User: A phenylalanine lies exposed on a strand of my target, an RNA-binding protein from Bacteroidota, and my nanobody is modelled over it.

The target sequence is: MYYYVLSDSVIVTMNILVSNLSANIIADDLVTLFSVYGSVSFAAIVRDKKSGRSKGRAFLEMPHDAQGEQAILALNHSLLDGMEMLVQEIIYKPGEFNN

The starting nanobody is: QVQLQESGGGLVQAGGSLTLSCAVSGLTLSTYSMGWFRQAPGKEREFVAAINGSDGSTYYTDSVKGRFTISRDNAKNTVFLQMNSLKPEDTAVYYCAATRASSIALLPFEDIYKYWGQGTQVTVSS

Backbone model:
């Protein structure tokens, strides 16, 4: 039987929805911006399948929830490329995902 | 370059079983999350199942829970969807897809998947 030593805080990934983004914003822009507050493990811009145009929304993962909380506090309602960016946590709830 | 190739689709009677395979090349399966999606004629593509690349945890849409099982073989770089107790409403083109996202909260959203297969047809007759 092995005993595990907890040497770091438990990773609690914060899932983030960003909305009201300018069409000019790409995933790299968001990674750069959010990385000021901590590690970003994933980012994707929601795009229209036919045109490829941005829908003004993005998803991010930050593996440390405290860093994600700081990012939300700092960036929610801030201006990015002339538009007020909205930043909020997505919390998993059973049955809430698109079926 | 990354390629995903589905196989194993076909015609099956209601109550029957099929196993879909997704052969993956150009990426290391253990560092990606994999999903299965399906699209019935005239309907939006919908999430079916996902497997987290790092810890192997799985998630299923409610209509397939208890009937479908997603799994992977990292040595063969292949993902599987075992489909049991098939119903006519399972009739669709089934797609596999890959993403670097690892959170169960994001895996059902098709918008986060970068790589997609071409699809395999599953037809369930009554």
């Amino acid at each position: 039987m092995y005993y595990y030593v907890l040497s770091d805080s438990v990773i609690v990934t914060m899932n983030i929805l960003v909305s009201n983004l300018s069409a000019n914003i790409i995933a790299d822009d968001l990674v750069t911006l959010f990385s000021v507050y901590g590690s970003v493990s994933f980012a994707a811009i929601v795009r229209d399948k036919k045109s490829g145009r941005s829908k003004g929304r993005a998803f991010l993962e930050m593996p440390h929830d405290a860093q994600g909380e700081q990012a939300i506090l700092a960036l929610n309602h801030s201006l990015l490329d002339g538009m007020e960016m909205l930043v909020q946590e997505i919390i998993y709830k059973p049955g809430e995902f698109n079926n | 370059q990354v390629q995903l190739q589905e196989s194993g689709g076909g015609l099956v009677q209601a109550g029957g079983s099929l196993t879909l395979s997704c052969a993956v090349s150009g990426l290391t399966l253990s560092t990606y999350s994999m999903g299965w999606f399906r699209q019935a004629p005239g309907k939006e593509r919908e999430f079916v199942a996902a497997i987290n690349g790092s810890d192997g945890s799985t998630y299923y849409t409610d209509s397939v829970k208890g009937r479908f099982t997603i799994s992977r073989d990292n040595a063969k770089n292949t993902v599987f969807l075992q489909m049991n107790s098939l119903k006519p409403e399972d009739t669709a083109v089934y797609y596999c897809a890959a993403t670097r996202a690892s959170s169960i909260a994001l895996l059902p959203f098709e918008d986060i998947y970068k790589y997609w297969g071409q699809g395999t047809q599953v037809t369930v007759s009554s």

How do the two meet?

Reply: That ring is target Phe59, flanked by target Phe42, Asn15 and Glu61. The nanobody covers them with its CDR3 loop. Numbering runs sequentially along each chain, without an antibody scheme. All structures and binding changes here are computed, not measured, and each mutant is compared with the current lead, initially your starting sequence.

User: Do T99Y, L106W and E110P together make a better or a worse binder?

Reply: A far worse one, by prediction. In the lead's CDR3, Thr99 grazes target Phe42, Leu106 nestles among target Asn15, Phe42, Phe59 and Glu61, and Glu110 forms a salt bridge with target Lys49. The mutant has no reliable placement. Crowding and the lost charge are plausible causes, but cannot be separated.

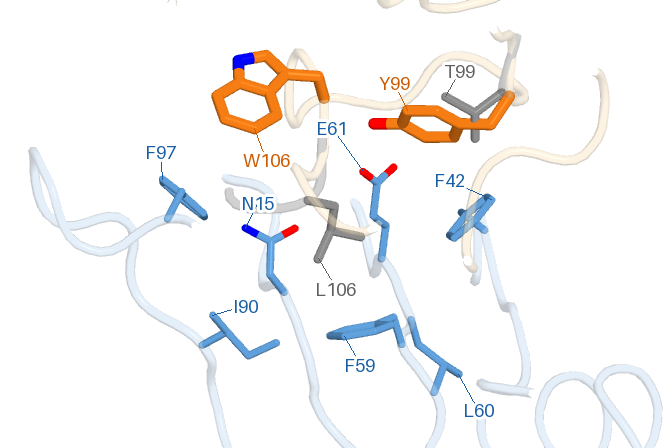
L106W and T99Y laid onto the lead's pose near target Asn15, Phe42, Phe59 and Glu61, with old side chains gray, new ones orange and target residues blue. These views use one predicted model apiece and draw its polar contacts as dashes; the discussion ignores those that don't recur across predictions.

User: Before I order Y59M, S102A and L106F, do they hurt binding?

Reply: Yes, predicted binding suffers badly. Binder Tyr59, in CDR2, rests against target Tyr92, and binder Ser102 hydrogen-bonds to target Glu61 through both backbone and side chain. The mutant removes those hydroxyls and enlarges binder Leu106. Its position is too uncertain to show which matters.

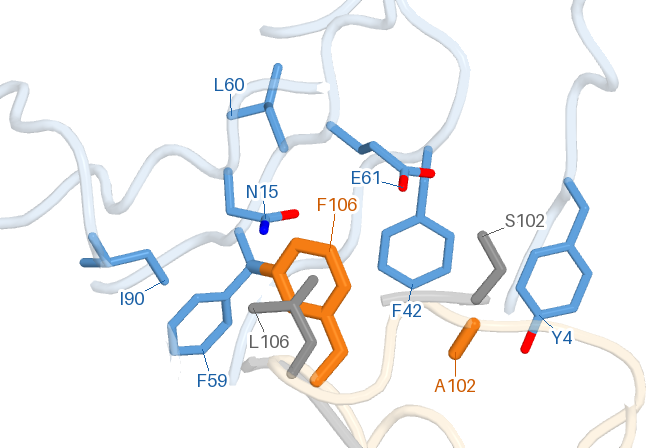
L106F and S102A near target Asn15, Phe42, Phe59 and Glu61.

User: Does R100W favour binding or disfavour it?

Reply: It is predicted to disfavour it. Binder Arg100, in CDR3, lies against target Phe42, while the tryptophan mutant finds no dependable pose. A flexible, charged chain may suit that ring better than a rigid indole.

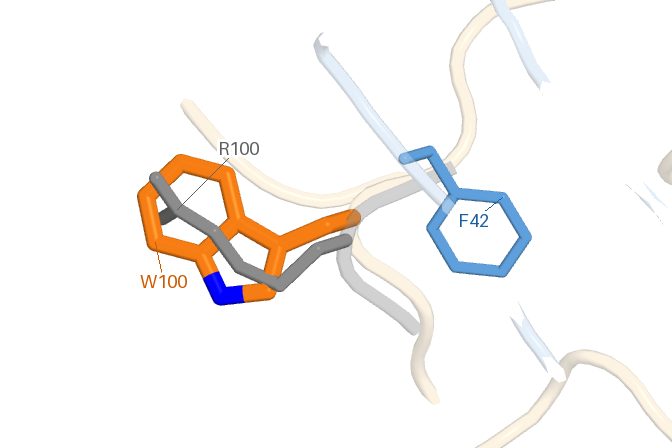
R100W beside target Phe42.

User: Is the binder better or worse with I112R?

Reply: Much worse, in the model. Binder Ile112, late in CDR3, touches target Phe42 and Phe59, and with arginine the complex is no longer well defined. This aromatic patch probably accommodates a long, charged side chain poorly.

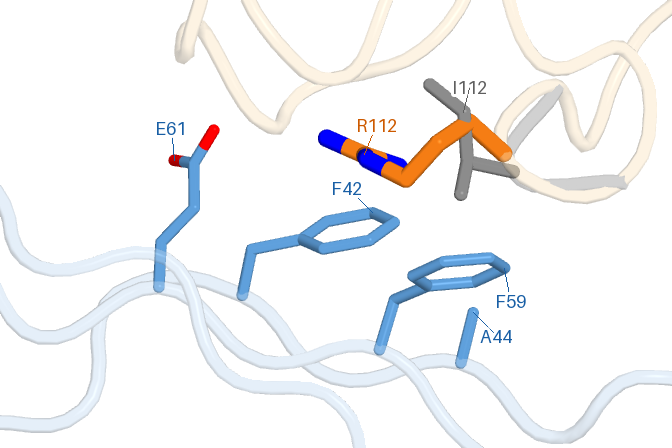
I112R laid onto the lead's pose near target Phe42 and Phe59.

User: Would S103K, I104G and L106W hurt?

Reply: Yes, a large loss is expected. Binder Ser103 hydrogen-bonds to target Asn15 and, through the backbone, to target Glu61, while binder Ile104 touches target Tyr92. No credible arrangement emerges once these and the central leucine are replaced, so the blame stays unassigned.

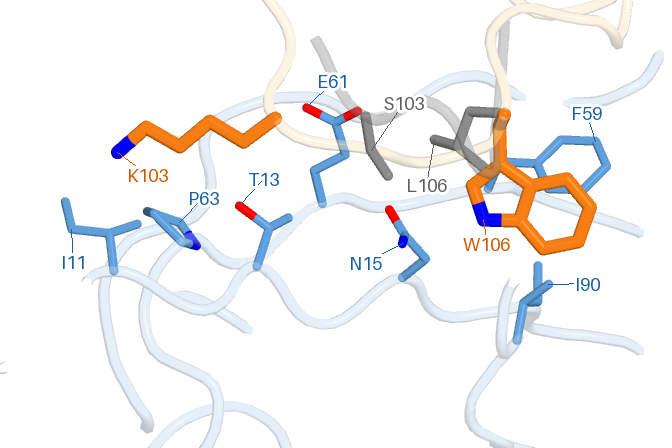
L106W and S103K laid onto the lead's pose near target Asn15, Phe59 and Glu61.

User: Do R100K, L106I and I112G work for binding or against it?

Reply: Against it, by prediction. All three original residues touch target Phe42, and the mutant cannot be placed with confidence. Lysine and isoleucine are conservative choices, but glycine removes a hydrophobic side chain outright, so the cover over target Phe42 and Phe59 may be thinner.

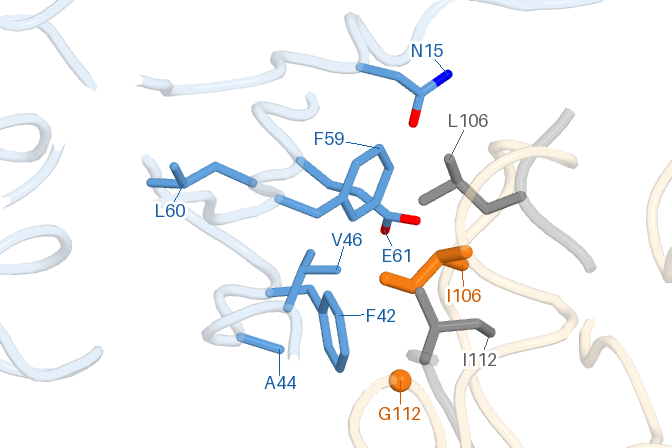
L106I and I112G near target Phe42, Phe59 and Glu61.

User: Does P108I give a better or a worse binder?

Reply: A better one, as modelled, and it becomes the current lead. Binder Pro108, in CDR3, touches target Phe97. Isoleucine keeps that contact and also reaches target Tyr92, although binder Phe109 lets go of target Phe97. The gain may come from more hydrophobic contact with the target's C-terminal loop, or from a freer backbone.

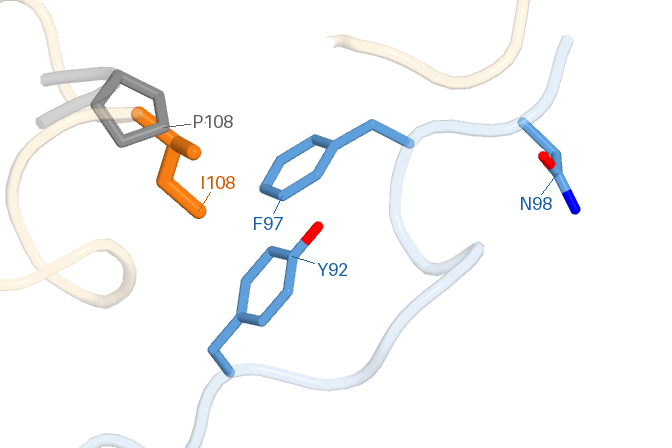
P108I near target Tyr92 and Phe97.

User: Does adding A105I cost anything?

Reply: No, it is predicted to be essentially neutral, so the lead stays. Binder Ala105 touches target Asn15, and isoleucine extends to target Tyr92 as well. Binder Ile104 loses that same tyrosine, so one contact may simply replace another.

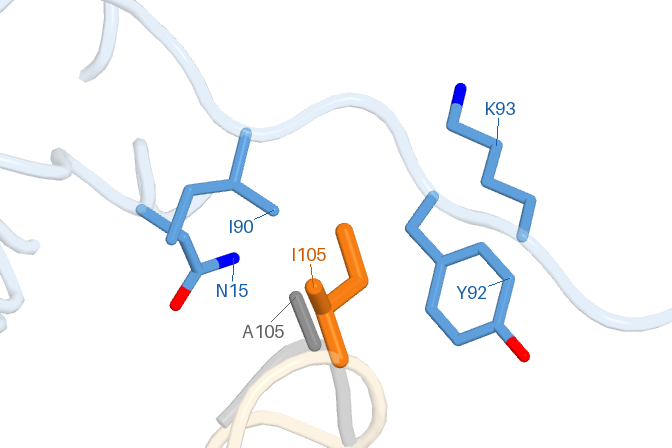
A105I near target Asn15 and Tyr92.

User: With Ile108 in the binder, does R100W favour binding?

Reply: It disfavours it in the prediction. Binder Arg100 still leans on target Phe42 in this lead, and tryptophan again leaves the docking uncertain. The change further along CDR3 does not appear to help it fit.

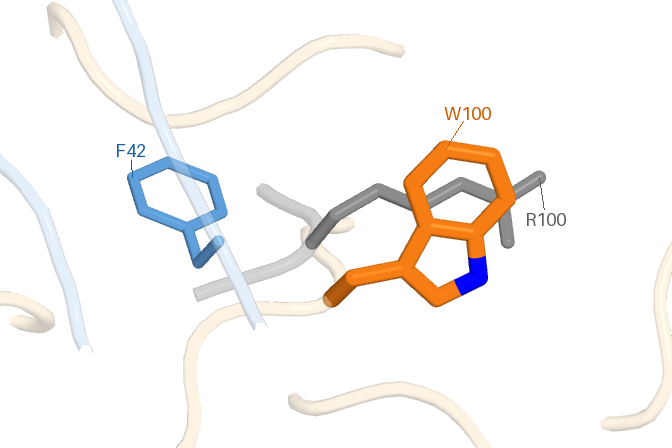
R100W next to target Phe42.

User: Are R100W, A105I and I108F together better or worse?

Reply: Worse, as computed. The lead's residues here touch target Phe42, Asn15 and the Tyr92 and Phe97 pair, respectively, but the mutant's contacts cannot be read reliably. R100W is unfavourable by itself, so this says little about its companions.

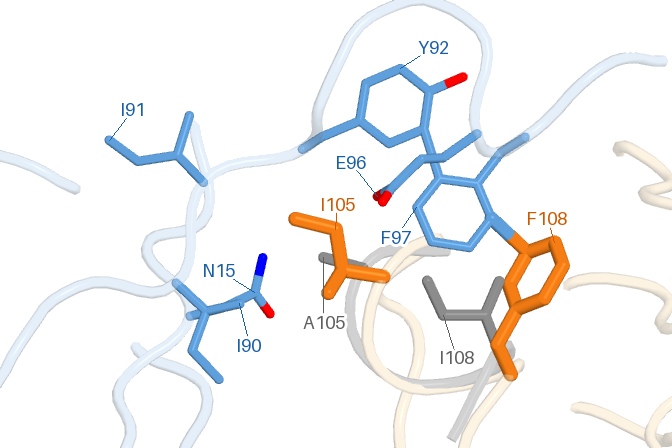
A105I and I108F near target Asn15, Tyr92 and Phe97.

User: Before S102A, F109M and D111V go on the order sheet, do they hurt?

Reply: No, predicted binding is about the same, and they are not carried forward. Binder Ala102 keeps the backbone hydrogen bond to target Glu61 and loses the side-chain one, while binder Ser103 gains one to that glutamate. Binder Met109 touches target Phe59, as the phenylalanine does, and adds target Ile90. Binder Val111 meets target Val46, like the aspartate. Gains and losses may cancel.

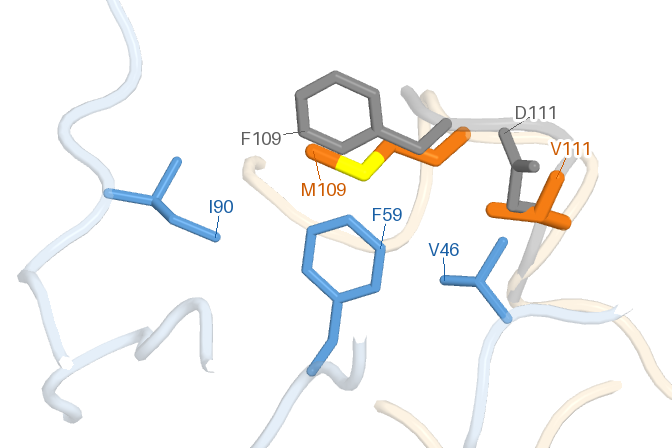
F109M and D111V near target Val46, Phe59 and Ile90.

User: Do A105I, I108F and I112V favour binding or disfavour it?

Reply: The model says they favour it, and all three enter the current lead. Binder position 105 moves from target Asn15 to Ile90, position 108 trades target Tyr92 and Phe97 for Lys93 and Pro94, and binder Val112 keeps target Phe42 and Phe59. Binder Ser103 gains a hydrogen bond to target Glu61, binder Phe109 reaches target Ile90, and binder Ile104 loses target Tyr92. CDR3 seems to fit the target's loop better, though no single substitution can take the credit.

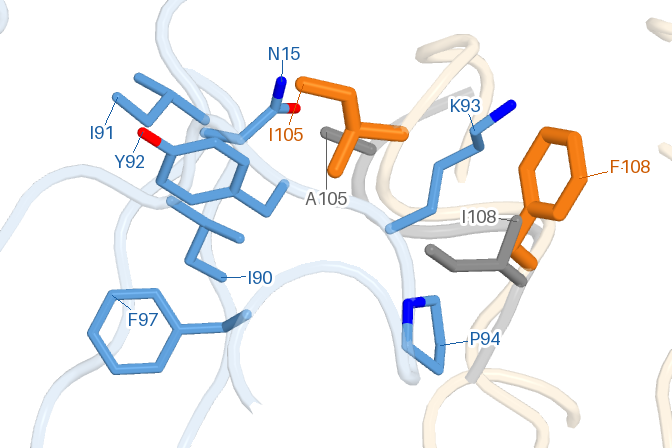
A105I and I108F near target Ile90, Lys93 and Pro94.

User: On this lead, does R100W make a better or a worse binder?

Reply: A far worse one, by prediction. The tryptophan does touch target Phe42, as the arginine does, but binder Ser103 loses a hydrogen bond to target Glu61. The indole may disturb the neighbouring stretch of CDR3, though the contacts hardly explain so large a drop.

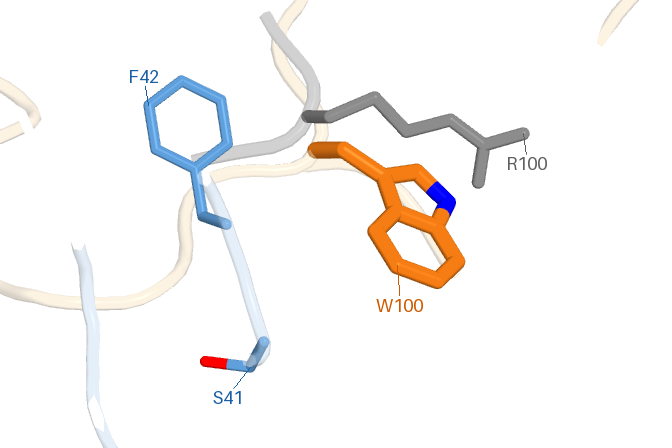
R100W near target Ser41 and Phe42.

User: Does D111H harm binding?

Reply: Yes, binding is expected to suffer. In this lead, binder Asp111 touches target Val46 and forms a salt bridge with target Arg57. Histidine keeps only the valine contact, and binder Phe109 shifts from target Ile90 to Phe97. Either change could contribute, but the charge seems not to be essential, since the mutant with valine here holds level against an earlier lead.

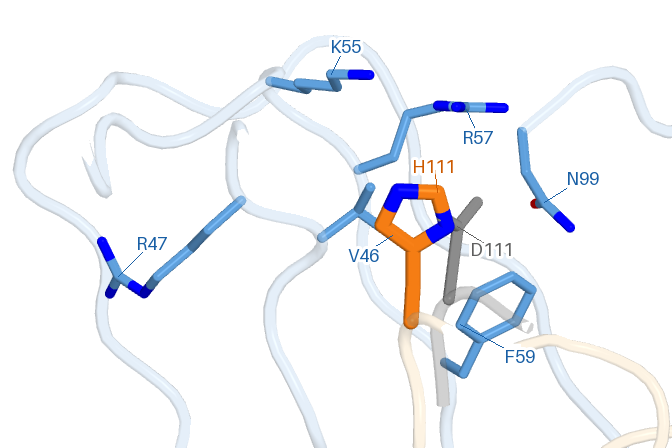
D111H near target Val46 and Arg57.

User: Are G53R, S102N and F109Y favourable or unfavourable?

Reply: Favourable, as predicted, and this mutant becomes the current lead. Binder Tyr109 keeps the phenylalanine's contacts with target Phe59, Ile90 and Pro94, adds target Lys93, and hydrogen-bonds to the backbone of target Tyr92. In CDR2, binder Arg53 just brushes target Ser41 and Glu61, where glycine has no steady contact. Binder Asn102 retains only the backbone bond to target Glu61, and binder Ser103 sits less snugly against that residue while keeping its hydrogen bonds. The tyrosine hydroxyl is an attractive explanation, but it is not tested alone.

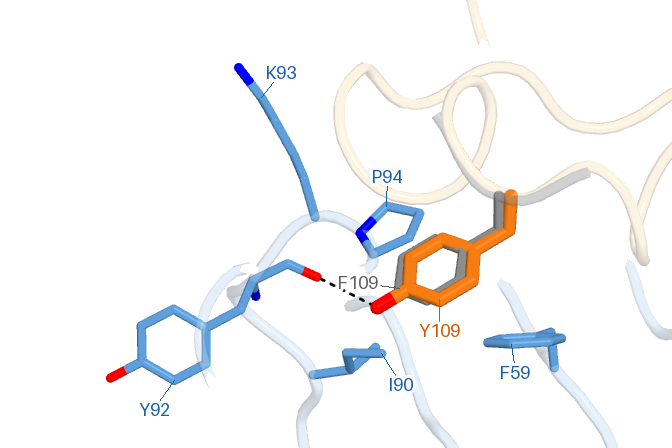
F109Y near target Phe59, Ile90, Tyr92, Lys93 and Pro94.

User: Does S103R leave the binder better or worse?

Reply: Far worse, in the prediction. Binder Ser103 hydrogen-bonds to target Asn15 and Glu61, and the arginine mutant has no trustworthy pose. A positive charge beside a glutamate sounds appealing, but this spot probably has room only for a small polar group.

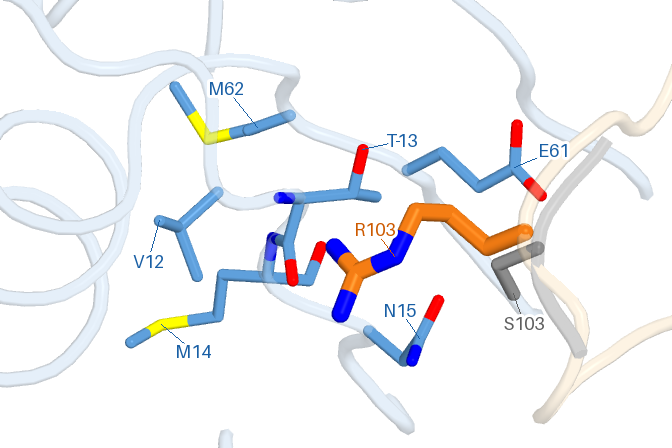
S103R laid onto the lead's pose near target Thr13, Asn15 and Glu61.

User: Would ordering S103Y, F108L and D111Q set binding back?

Reply: Yes, predicted binding falls sharply. The substitutions replace the serine bonded to target Asn15 and Glu61, the ring against target Lys93 and Pro94, and the aspartate beside target Val46. The resulting placement is unreliable. Bulk at binder position 103 is a suspect, given the arginine result, but the others may contribute.

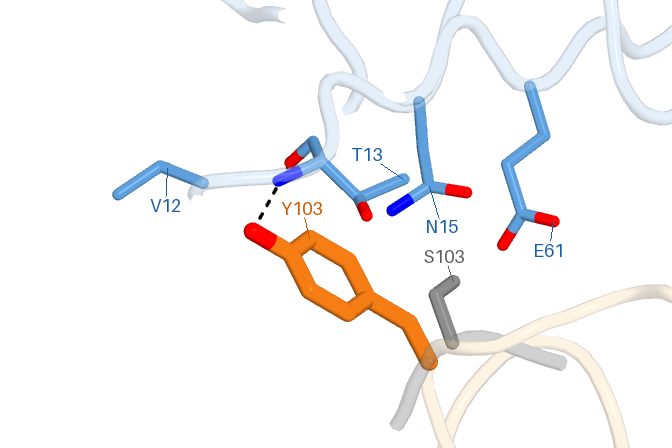
S103Y near target Thr13, Asn15 and Glu61.

User: Do I105F, Y109N and V112M favour binding or disfavour it?

Reply: They strongly disfavour it in the model, and the pose shifts. Binder Asn109 only skims target Phe59, losing the tyrosine's hydrogen bond and loop contacts. Binder Phe105 touches target Asn15, Ile90 and Tyr92, where isoleucine touches target Ile91 and Tyr92, and binder Met112 keeps target Phe42 and Phe59. Binder Leu106 loses target Asn15 and binder Phe108 loses target Lys93 and Pro94, while binder Ile104 picks up target Phe97. Losing the ring at binder position 109 may loosen the hold on the loop, though that substitution is not isolated.

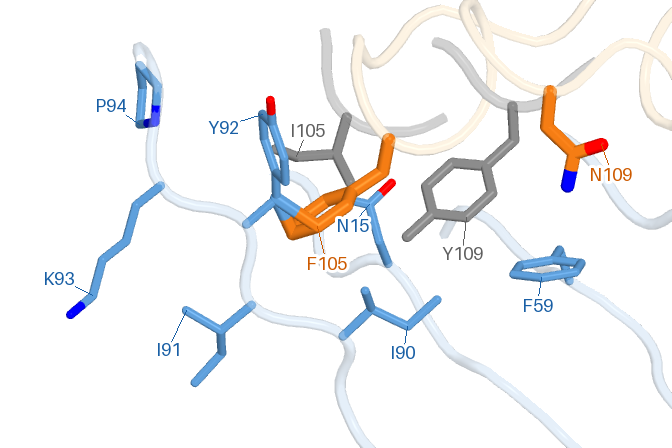
I105F and Y109N near target Phe59, Ile90, Tyr92 and Pro94.

User: Which design comes out best overall?

Reply: The current lead, which carries G53R, S102N, A105I, P108F, F109Y and I112V. It is predicted to bind far better than the start, with a confidently modelled interface.

Its sequence is: QVQLQESGGGLVQAGGSLTLSCAVSGLTLSTYSMGWFRQAPGKEREFVAAINRSDGSTYYTDSVKGRFTISRDNAKNTVFLQMNSLKPEDTAVYYCAATRANSIILLFYEDVYKYWGQGTQVTVSS

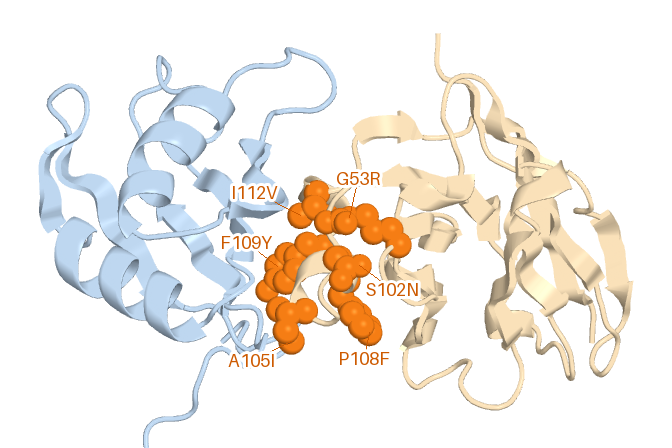
The whole final complex, with the target pale blue, the binder pale orange and side chains that differ from the start as orange spheres.

User: What does this target want from a binder?

Reply: The predictions favour a CDR3 that covers target Phe42 and Phe59 with aliphatic side chains, leucine at binder position 106 and valine or isoleucine at 112, with binder Arg100 alongside. Every mutant replacing binder Leu106 fares worse, though always in company with other substitutions.

At target Asn15 and Glu61, they favour a small hydrogen-bonding serine at binder position 103, while 102 can contribute through its backbone. Against the target loop from Ile90 to Pro94, they favour larger hydrophobic residues, as in the combination of binder Ile105, Phe108 and Tyr109, the last also bonding to the target's backbone. At the edge, binder Glu110 pairs with target Lys49 and binder Asp111 rests against target Val46.

The clearest things to avoid in the binder, each predicted to weaken binding by itself, are tryptophan at 100, arginine at 103 or 112, and histidine at 111.